Researcher: Which surface of the target does this binder cover?

Modeller: A helix with exposed hydrophobic side chains and nearby loops, on a pyridoxamine 5'-phosphate oxidase family protein from Catenulispora. All structures and changes in binding here are computed, not measured.

Researcher: The target sequence is MTEDFAQIHLAPLLRVEAMYLLGDTGVGFVICAKEGMTTRRPGIHAVERGAVVILALMTAELEKQLDDELPVTYLVEAVDEATGAGWSVSVTGPVEIVVDPVLRAHYRRTLPGFESDRGVRVLRLIPRLVDGHRFHRISAAL

The starting binder, a 72-residue minibinder, is DYEDYFEILMMVLPEFDSPEAEKLKKVFNKALKKFIKNGGEPDEEDFEKLEKLVEEFSEEHPDFKEEYEKSQ

Here is the predicted structure of the unmutated complex.
């Protein structure tokens, strides 16, 4: 394939569409701050009753951020490599660590897990801000 | 409003697994996809069918009706 000068078409998502795309389960990233920079922590999630439940790989910095009750952003993206079409959804809001052992065990059983439970917490994020886009590559027609 | 209606159903329906619930989920997904495709406007026929099935399901499943009302 020679050089391609494609454009990207973007369209915003409705909130209900963004939540639909987050869907049953998936993989994403918890966005957190560390020393004035942004870092990402992997998460496995499901949507339950309008909340995003995340099995998240924690650090001490992220735990402190949650203890300080700062809002958290969770990002999920998908791209179809064949078509170049995809979408991006970020949800931002308050998060709590699920400490109830019955609920914690339930989520650990029903979501795909990490290979190890070390450093993994169950988070419950309430989506106060939902932002998302669909995108599609517009190729030069030949 | 229509978006709230779709959001509440999206929250509640996954809690139910019966064959009636699966039929309702199919009608819901069709109506929701049209609503999204239309830029936030429902397709009248699909929405009326959805409302009818939701009403029927609510009458037969008091737990669904309770969960729906709690989510409003």
């Amino acid at each position: 394939m020679t050089e391609d000068f494609a454009q990207i078409h973007l369209a915003p998502l409705l909130r209900v569409e963004a939540m639909y795309l987050l869907g049953d389960t998936g993989v994403g990233f918890v966005i957190c701050a560390k020393e004035g920079m942004t870092t990402r922590r992997p998460g496995i999630h499901a949507v339950e009753r309008g909340a995003v439940v995340i099995l998240a790989l924690m650090t001490a910095e992220l735990e402190k951020q949650l203890d300080d009750e700062l809002p958290v952003t969770y990002l999920v993206e998908a791209v179809d490599e064949a078509t170049g079409a995809g979408w991006s959804v970020s949800v931002t809001g308050p998060v709590e660590i699920v400490v109830d052992p019955v609920l914690r065990a339930h989520y650990r059983r029903t979501l795909p897990g990490f290979e190890s439970d070390r450093g993994v917490r169950v988070l419950r994020l309430i989506p106060r801000l939902v932002d998302g886009h669909r995108f599609h590559r517009i190729s030069a027609a030949l | 409003d229509y978006e709230d209606y779709f959001e509440i159903l999206m929250m509640v329906l996954p809690e139910f697994d019966s064959p009636e619930a699966e039929k309702l989920k199919k009608v819901f997904n069709k109506a929701l996809k049209k609503f999204i495709k239309n830029g936030g406007e429902p397709d009248e026929e699909d929405f009326e069918k959805l409302e009818k099935l939701v009403e029927e399901f609510s009458e037969e499943h008091p737990d669904f009706k309770e969960e729906y009302e709690k989510s409003q």

How do they meet?

Modeller: The binder's first two helices cover the target's Val16, Met19 and Tyr20. Binder Glu7 forms a salt bridge with target Arg15, and binder Glu15 and Glu67 pair with target Arg49. Each variant mutates the binder and is compared with the working design, the best so far.

Researcher: What consequence do Glu15 to Val and Lys33 to Arg have for binding?

Modeller: Predicted binding becomes weaker. Valine cannot keep the salt bridge with target Arg49, while either residue at 33 only grazes target Tyr20. The lost charge pair is the likelier cause, though the mutations come together.

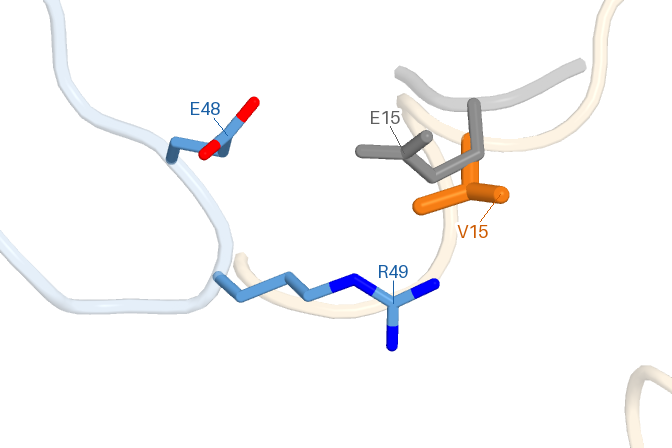
Glu15 to Val near target Glu48 and Arg49, with the old side chain gray, the new one orange and target residues blue. Here and below, any dashes link polar atoms that lie close in one sampled model; the description keeps to bonds found in a majority of the models.

Researcher: After Phe6 to Trp and Met10 to Leu, how well does it bind?

Modeller: Probably far less well, with no reliable placement on the target. Met10 originally lies against target Val16, Met19 and Tyr20, while Phe6 just brushes Val16. Either mutation could upset that hydrophobic fit.

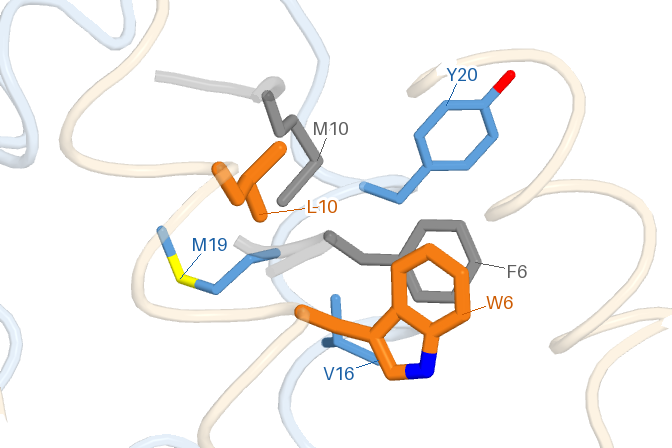
Met10 to Leu and Phe6 to Trp, with target Val16, Met19 and Tyr20.

Researcher: True or false: with Met10 to Leu and Met11 to Lys, it binds less well than the working design.

Modeller: False; it is predicted to bind far better, and becomes the working design. Leu10 keeps target Met19 and Tyr20 but leaves Val16, and Lys11 rests on target Arg49 and Gly50 as methionine did. Binder Glu7 and Phe35 gain contact with target Arg15 and Leu14, respectively. Neither mutation earns sole credit, but Leu10 is evidently acceptable, which casts suspicion on Trp6 in the previous variant.

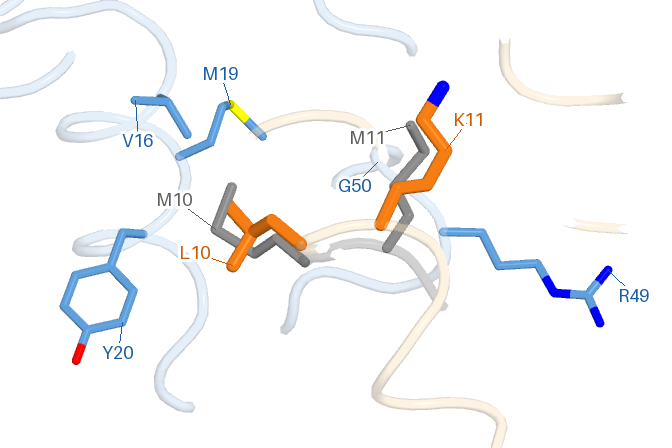
Met10 to Leu and Met11 to Lys, with target Val16, Met19, Tyr20, Arg49 and Gly50.

Researcher: Would Lys11 to Ala and Ser71 to Phe disrupt binding?

Modeller: No, they enhance predicted binding, and both are kept. Ala11 gives up target Gly50 but still touches Arg49. In the fourth helix, where serine had no lasting contact, Phe71 now lies against that arginine. Aromatic rings suit arginine's flat charged group, and removing a nearby positive lysine may also help.

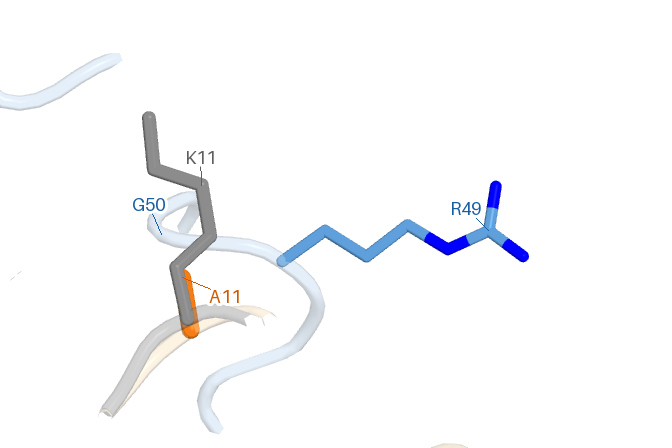
Lys11 to Ala beside target Arg49 and Gly50.

Researcher: How would Glu3 to Lys and Ile36 to Gln change engagement with the target?

Modeller: They weaken it greatly in the prediction, leaving the binding position uncertain. Glu3 normally hydrogen-bonds to the backbone of target Arg15 and Val16, and Ile36 touches target Glu17. Lysine cannot accept those bonds, although glutamine may share the blame.

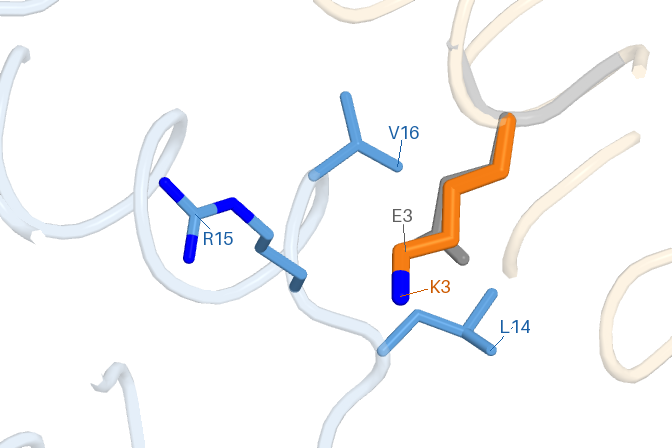
Glu3 to Lys, overlaid on the earlier design's pose, with target Leu14, Arg15 and Val16.

Researcher: If you tried Phe35 to Leu, what would you anticipate?

Modeller: Essentially no change in predicted binding, so Phe35 stays. The ring covers target Leu14 and Val16, which leucine hardly reaches. Binder Glu3 also trades its backbone hydrogen bonds and Val16 contact for contact with Leu14. The contacts don't explain why this costs so little.

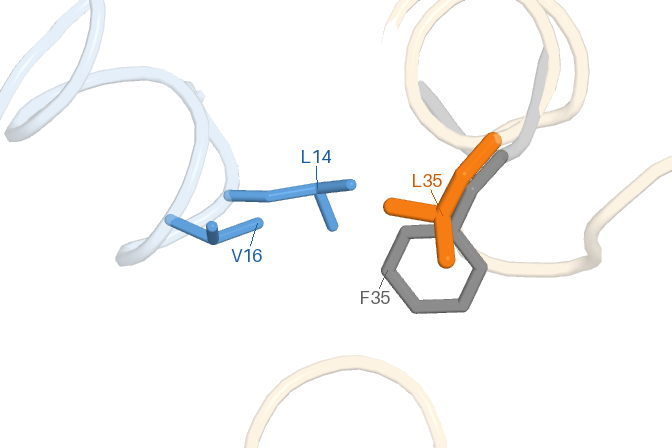
Phe35 to Leu beside target Leu14 and Val16.

Researcher: What does Asn29 to Tyr do to binding?

Modeller: Predicted binding is about unchanged, and Asn29 stays. Tyrosine settles against target Tyr20, which asparagine only skims, but this added contact appears to bring little.

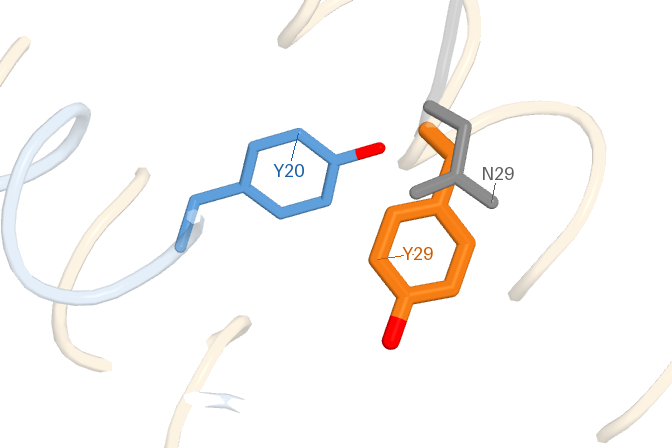
Asn29 to Tyr beside target Tyr20.

Researcher: How well does it bind after Leu10 to Phe and Leu32 to Phe?

Modeller: Probably much less well, and no dependable pose emerges. Leu10 meets target Met19 and Tyr20, and Leu32 meets Val16 and Tyr20. Two rigid rings may overcrowd that shared patch.

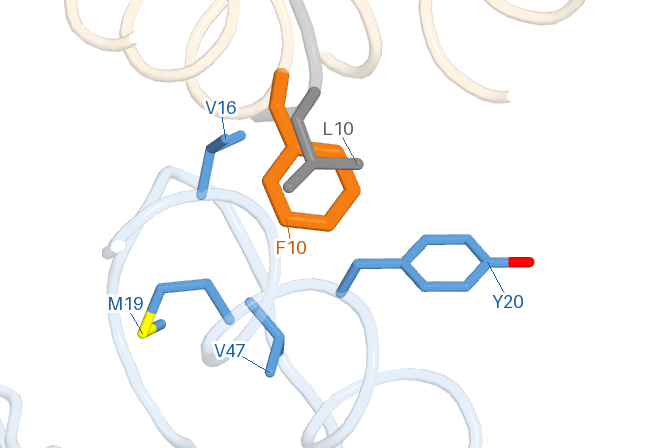
Leu10 to Phe, with target Val16, Met19, Tyr20 and Val47.

Researcher: True or false: Leu10 to Gln leaves it binding less well.

Modeller: True, much less well by prediction. Glutamine hydrogen-bonds to the backbone of target Val16 but abandons Met19 and Tyr20. Binder Glu3 loses its hold on Val16, and Leu32 loses Tyr20. One polar bond seems poor compensation for the hydrophobic packing.

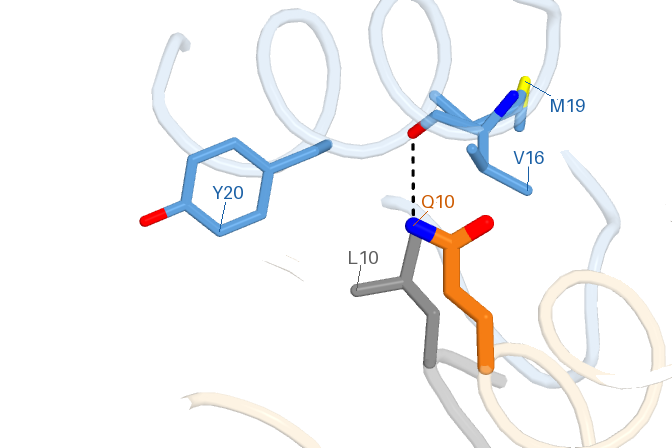
Leu10 to Gln, with target Val16, Met19 and Tyr20.

Researcher: Would Phe35 to Asp disrupt binding?

Modeller: Yes, predicted binding is severely disrupted, with no convincing arrangement of the pair. A charge replaces the ring against target Leu14 and Val16. Since leucine is tolerated, the position apparently needs hydrophobic character more than a ring.

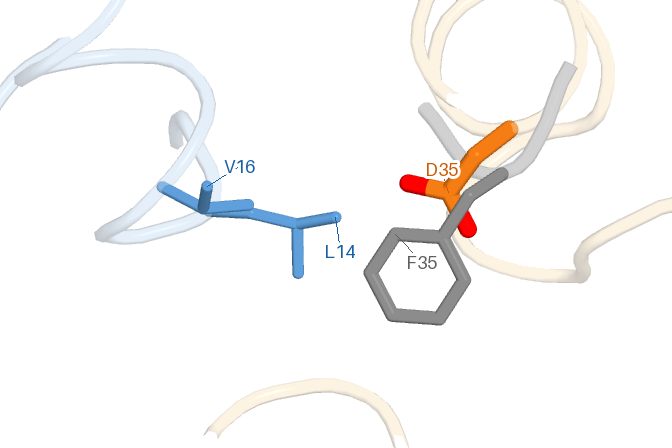
Phe35 to Asp, overlaid on the earlier design's pose, with target Leu14 and Val16.

Researcher: How would Gly39 to Lys change engagement?

Modeller: Modelled engagement stays about the same, and Gly39 remains. This binder loop position scarcely reaches target Leu14 with either residue, so the charge probably stays in solvent.

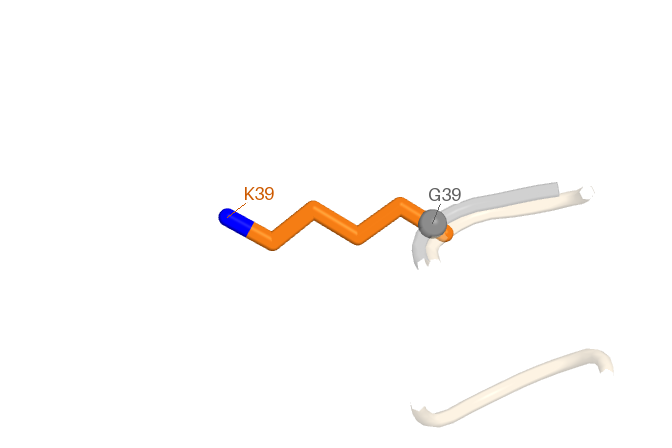
Gly39 to Lys, with no target residue near enough to draw.

Researcher: What would you anticipate from Glu7 to Arg and Glu15 to Tyr?

Modeller: A large predicted decline. Arg7 still touches target Arg15 and Val16, but puts like charges together where there was a salt bridge. Tyr15 lies against target Glu48 and Arg49, losing the bridge to the latter. Repulsion and the lost pairings could each contribute.

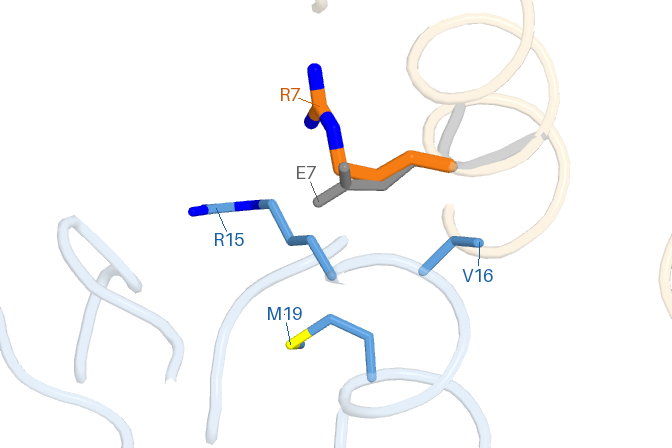
Glu7 to Arg, with target Arg15, Val16 and Met19.

Researcher: What consequence does Glu3 to Trp have?

Modeller: Predicted binding becomes far weaker, and the binder finds no well-defined position. Tryptophan cannot replace glutamate as an acceptor for the backbone of target Arg15 and Val16. Those bonds also vanish in the tolerated Leu35 variant, though, so the ring's bulk may matter too.

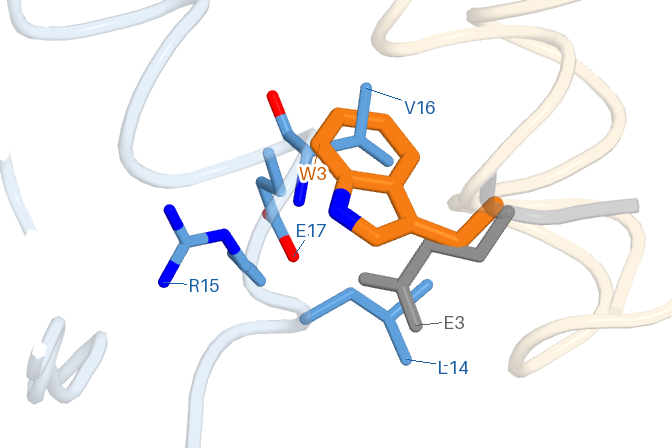
Glu3 to Trp, overlaid on the earlier design's pose, with target Leu14, Arg15, Val16 and Glu17.

Researcher: After Glu7 to Leu, how well does it bind?

Modeller: Probably better than before, and Leu7 joins the working design. It gives up the salt bridge, keeps contact with target Arg15 and Val16, and adds Met19. Extending the hydrophobic patch seems worth more than that charge pair.

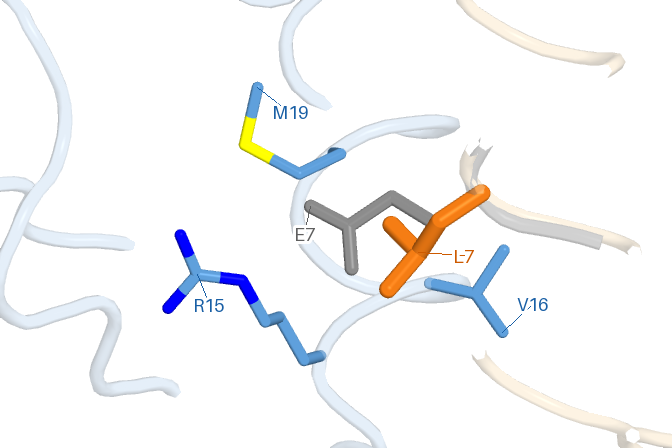
Glu7 to Leu, with target Arg15, Val16 and Met19.

Researcher: True or false: with Glu3 to Lys and Leu7 to Lys, it no longer binds as well.

Modeller: True, predicted binding is far poorer, without a trustworthy pose. The mutations remove Glu3's backbone acceptor and Leu7's hydrophobic cover for target Val16 and Met19. Both also add positive charge near target Arg15, plausibly repelling it.

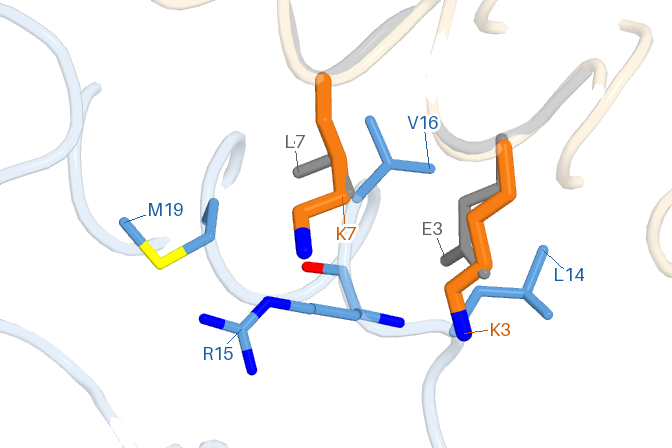
Glu3 to Lys and Leu7 to Lys, overlaid on the earlier design's pose, with target Leu14, Arg15, Val16 and Met19.

Researcher: Would Glu67 to Gln disrupt binding?

Modeller: No, predicted binding looks undisturbed, and Glu67 is retained. Glutamine loses the salt bridge and hardly meets target Arg49. Perhaps the arginine's other binder neighbours, including Glu15 and Phe71, suffice.

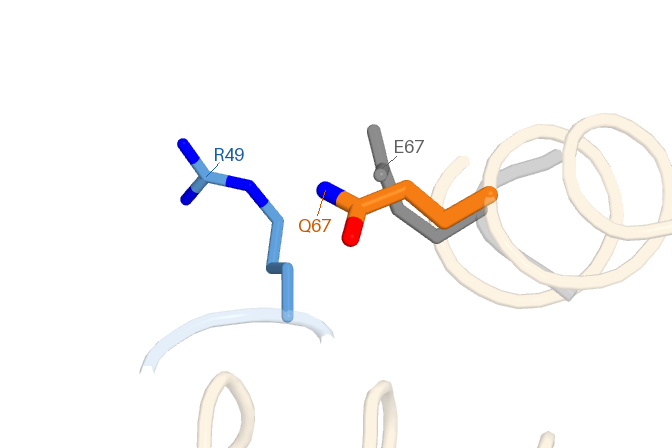
Glu67 to Gln beside target Arg49.

Researcher: How would Leu10 to Tyr and Ala11 to Leu change engagement?

Modeller: They weaken modelled engagement sharply. Tyr10 adds target Val16 and a hydrogen bond to Met19's backbone. Leu11 leaves target Arg49 for Gly50 and Pro127, bonding backbone to backbone with Gly50. Binder Glu3 and Asp4 pair with target Arg15, but Glu3 releases Val16. Despite the new bonds, the larger residues may seat the first helix poorly.

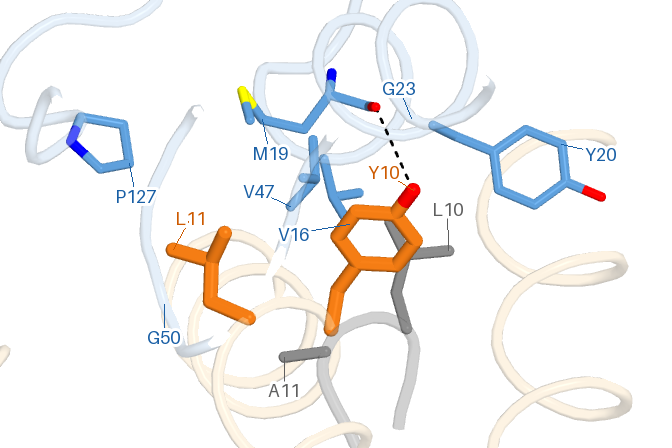
Leu10 to Tyr and Ala11 to Leu, with target Val16, Met19, Tyr20, Gly50 and Pro127.

Researcher: If you tried Leu10 to Phe and Ala11 to Val, what would you anticipate?

Modeller: A large decline in predicted binding. The binder shifts: Phe10 leaves target Tyr20 and reaches Val16, Val47 and Gly50, while Val11 trades target Arg49 for Pro127. Binder Glu3 and Asp4 again pair with target Arg15, but Glu3 loses Val16 and Leu7 loses Met19. A ring at 10 is the recurring suspect, though it never appears alone.

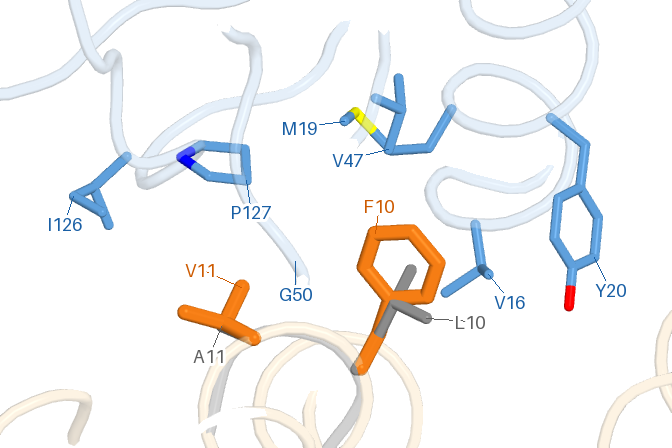
Leu10 to Phe and Ala11 to Val, with the old binder overlaid on the new pose, near target Val16, Met19, Tyr20, Val47, Gly50 and Pro127.

Researcher: Which design is best overall?

Modeller: The one carrying Leu7, Leu10, Ala11 and Phe71. It is predicted to bind far better than the start, with a confidently modelled interface.

Its sequence is DYEDYFLILLAVLPEFDSPEAEKLKKVFNKALKKFIKNGGEPDEEDFEKLEKLVEEFSEEHPDFKEEYEKFQ

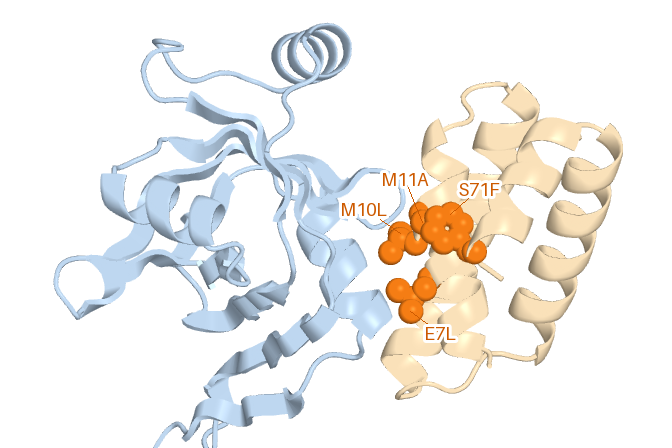
The final complex, with the target pale blue, the binder pale orange and side chains that differ from the start as orange spheres.

Researcher: What does this target want from a binder?

Modeller: The predictions favor hydrophobic cover for target Leu14, Val16, Met19 and Tyr20, supplied by binder leucines at 7, 10 and 32 and phenylalanine or leucine at 35. They favor keeping binder Glu3 by the backbone of target Arg15 and Val16. Around target Arg49, they favor binder Ala11 together with Phe71, and probably Glu15, while the charge at 67 looks optional.

They argue against glutamine at binder position 10, aspartate at 35 and tryptophan at 3. On the evidence of paired mutations, they also discourage rings at 10, tryptophan at 6 and positive charges at 3 or 7, near target Arg15.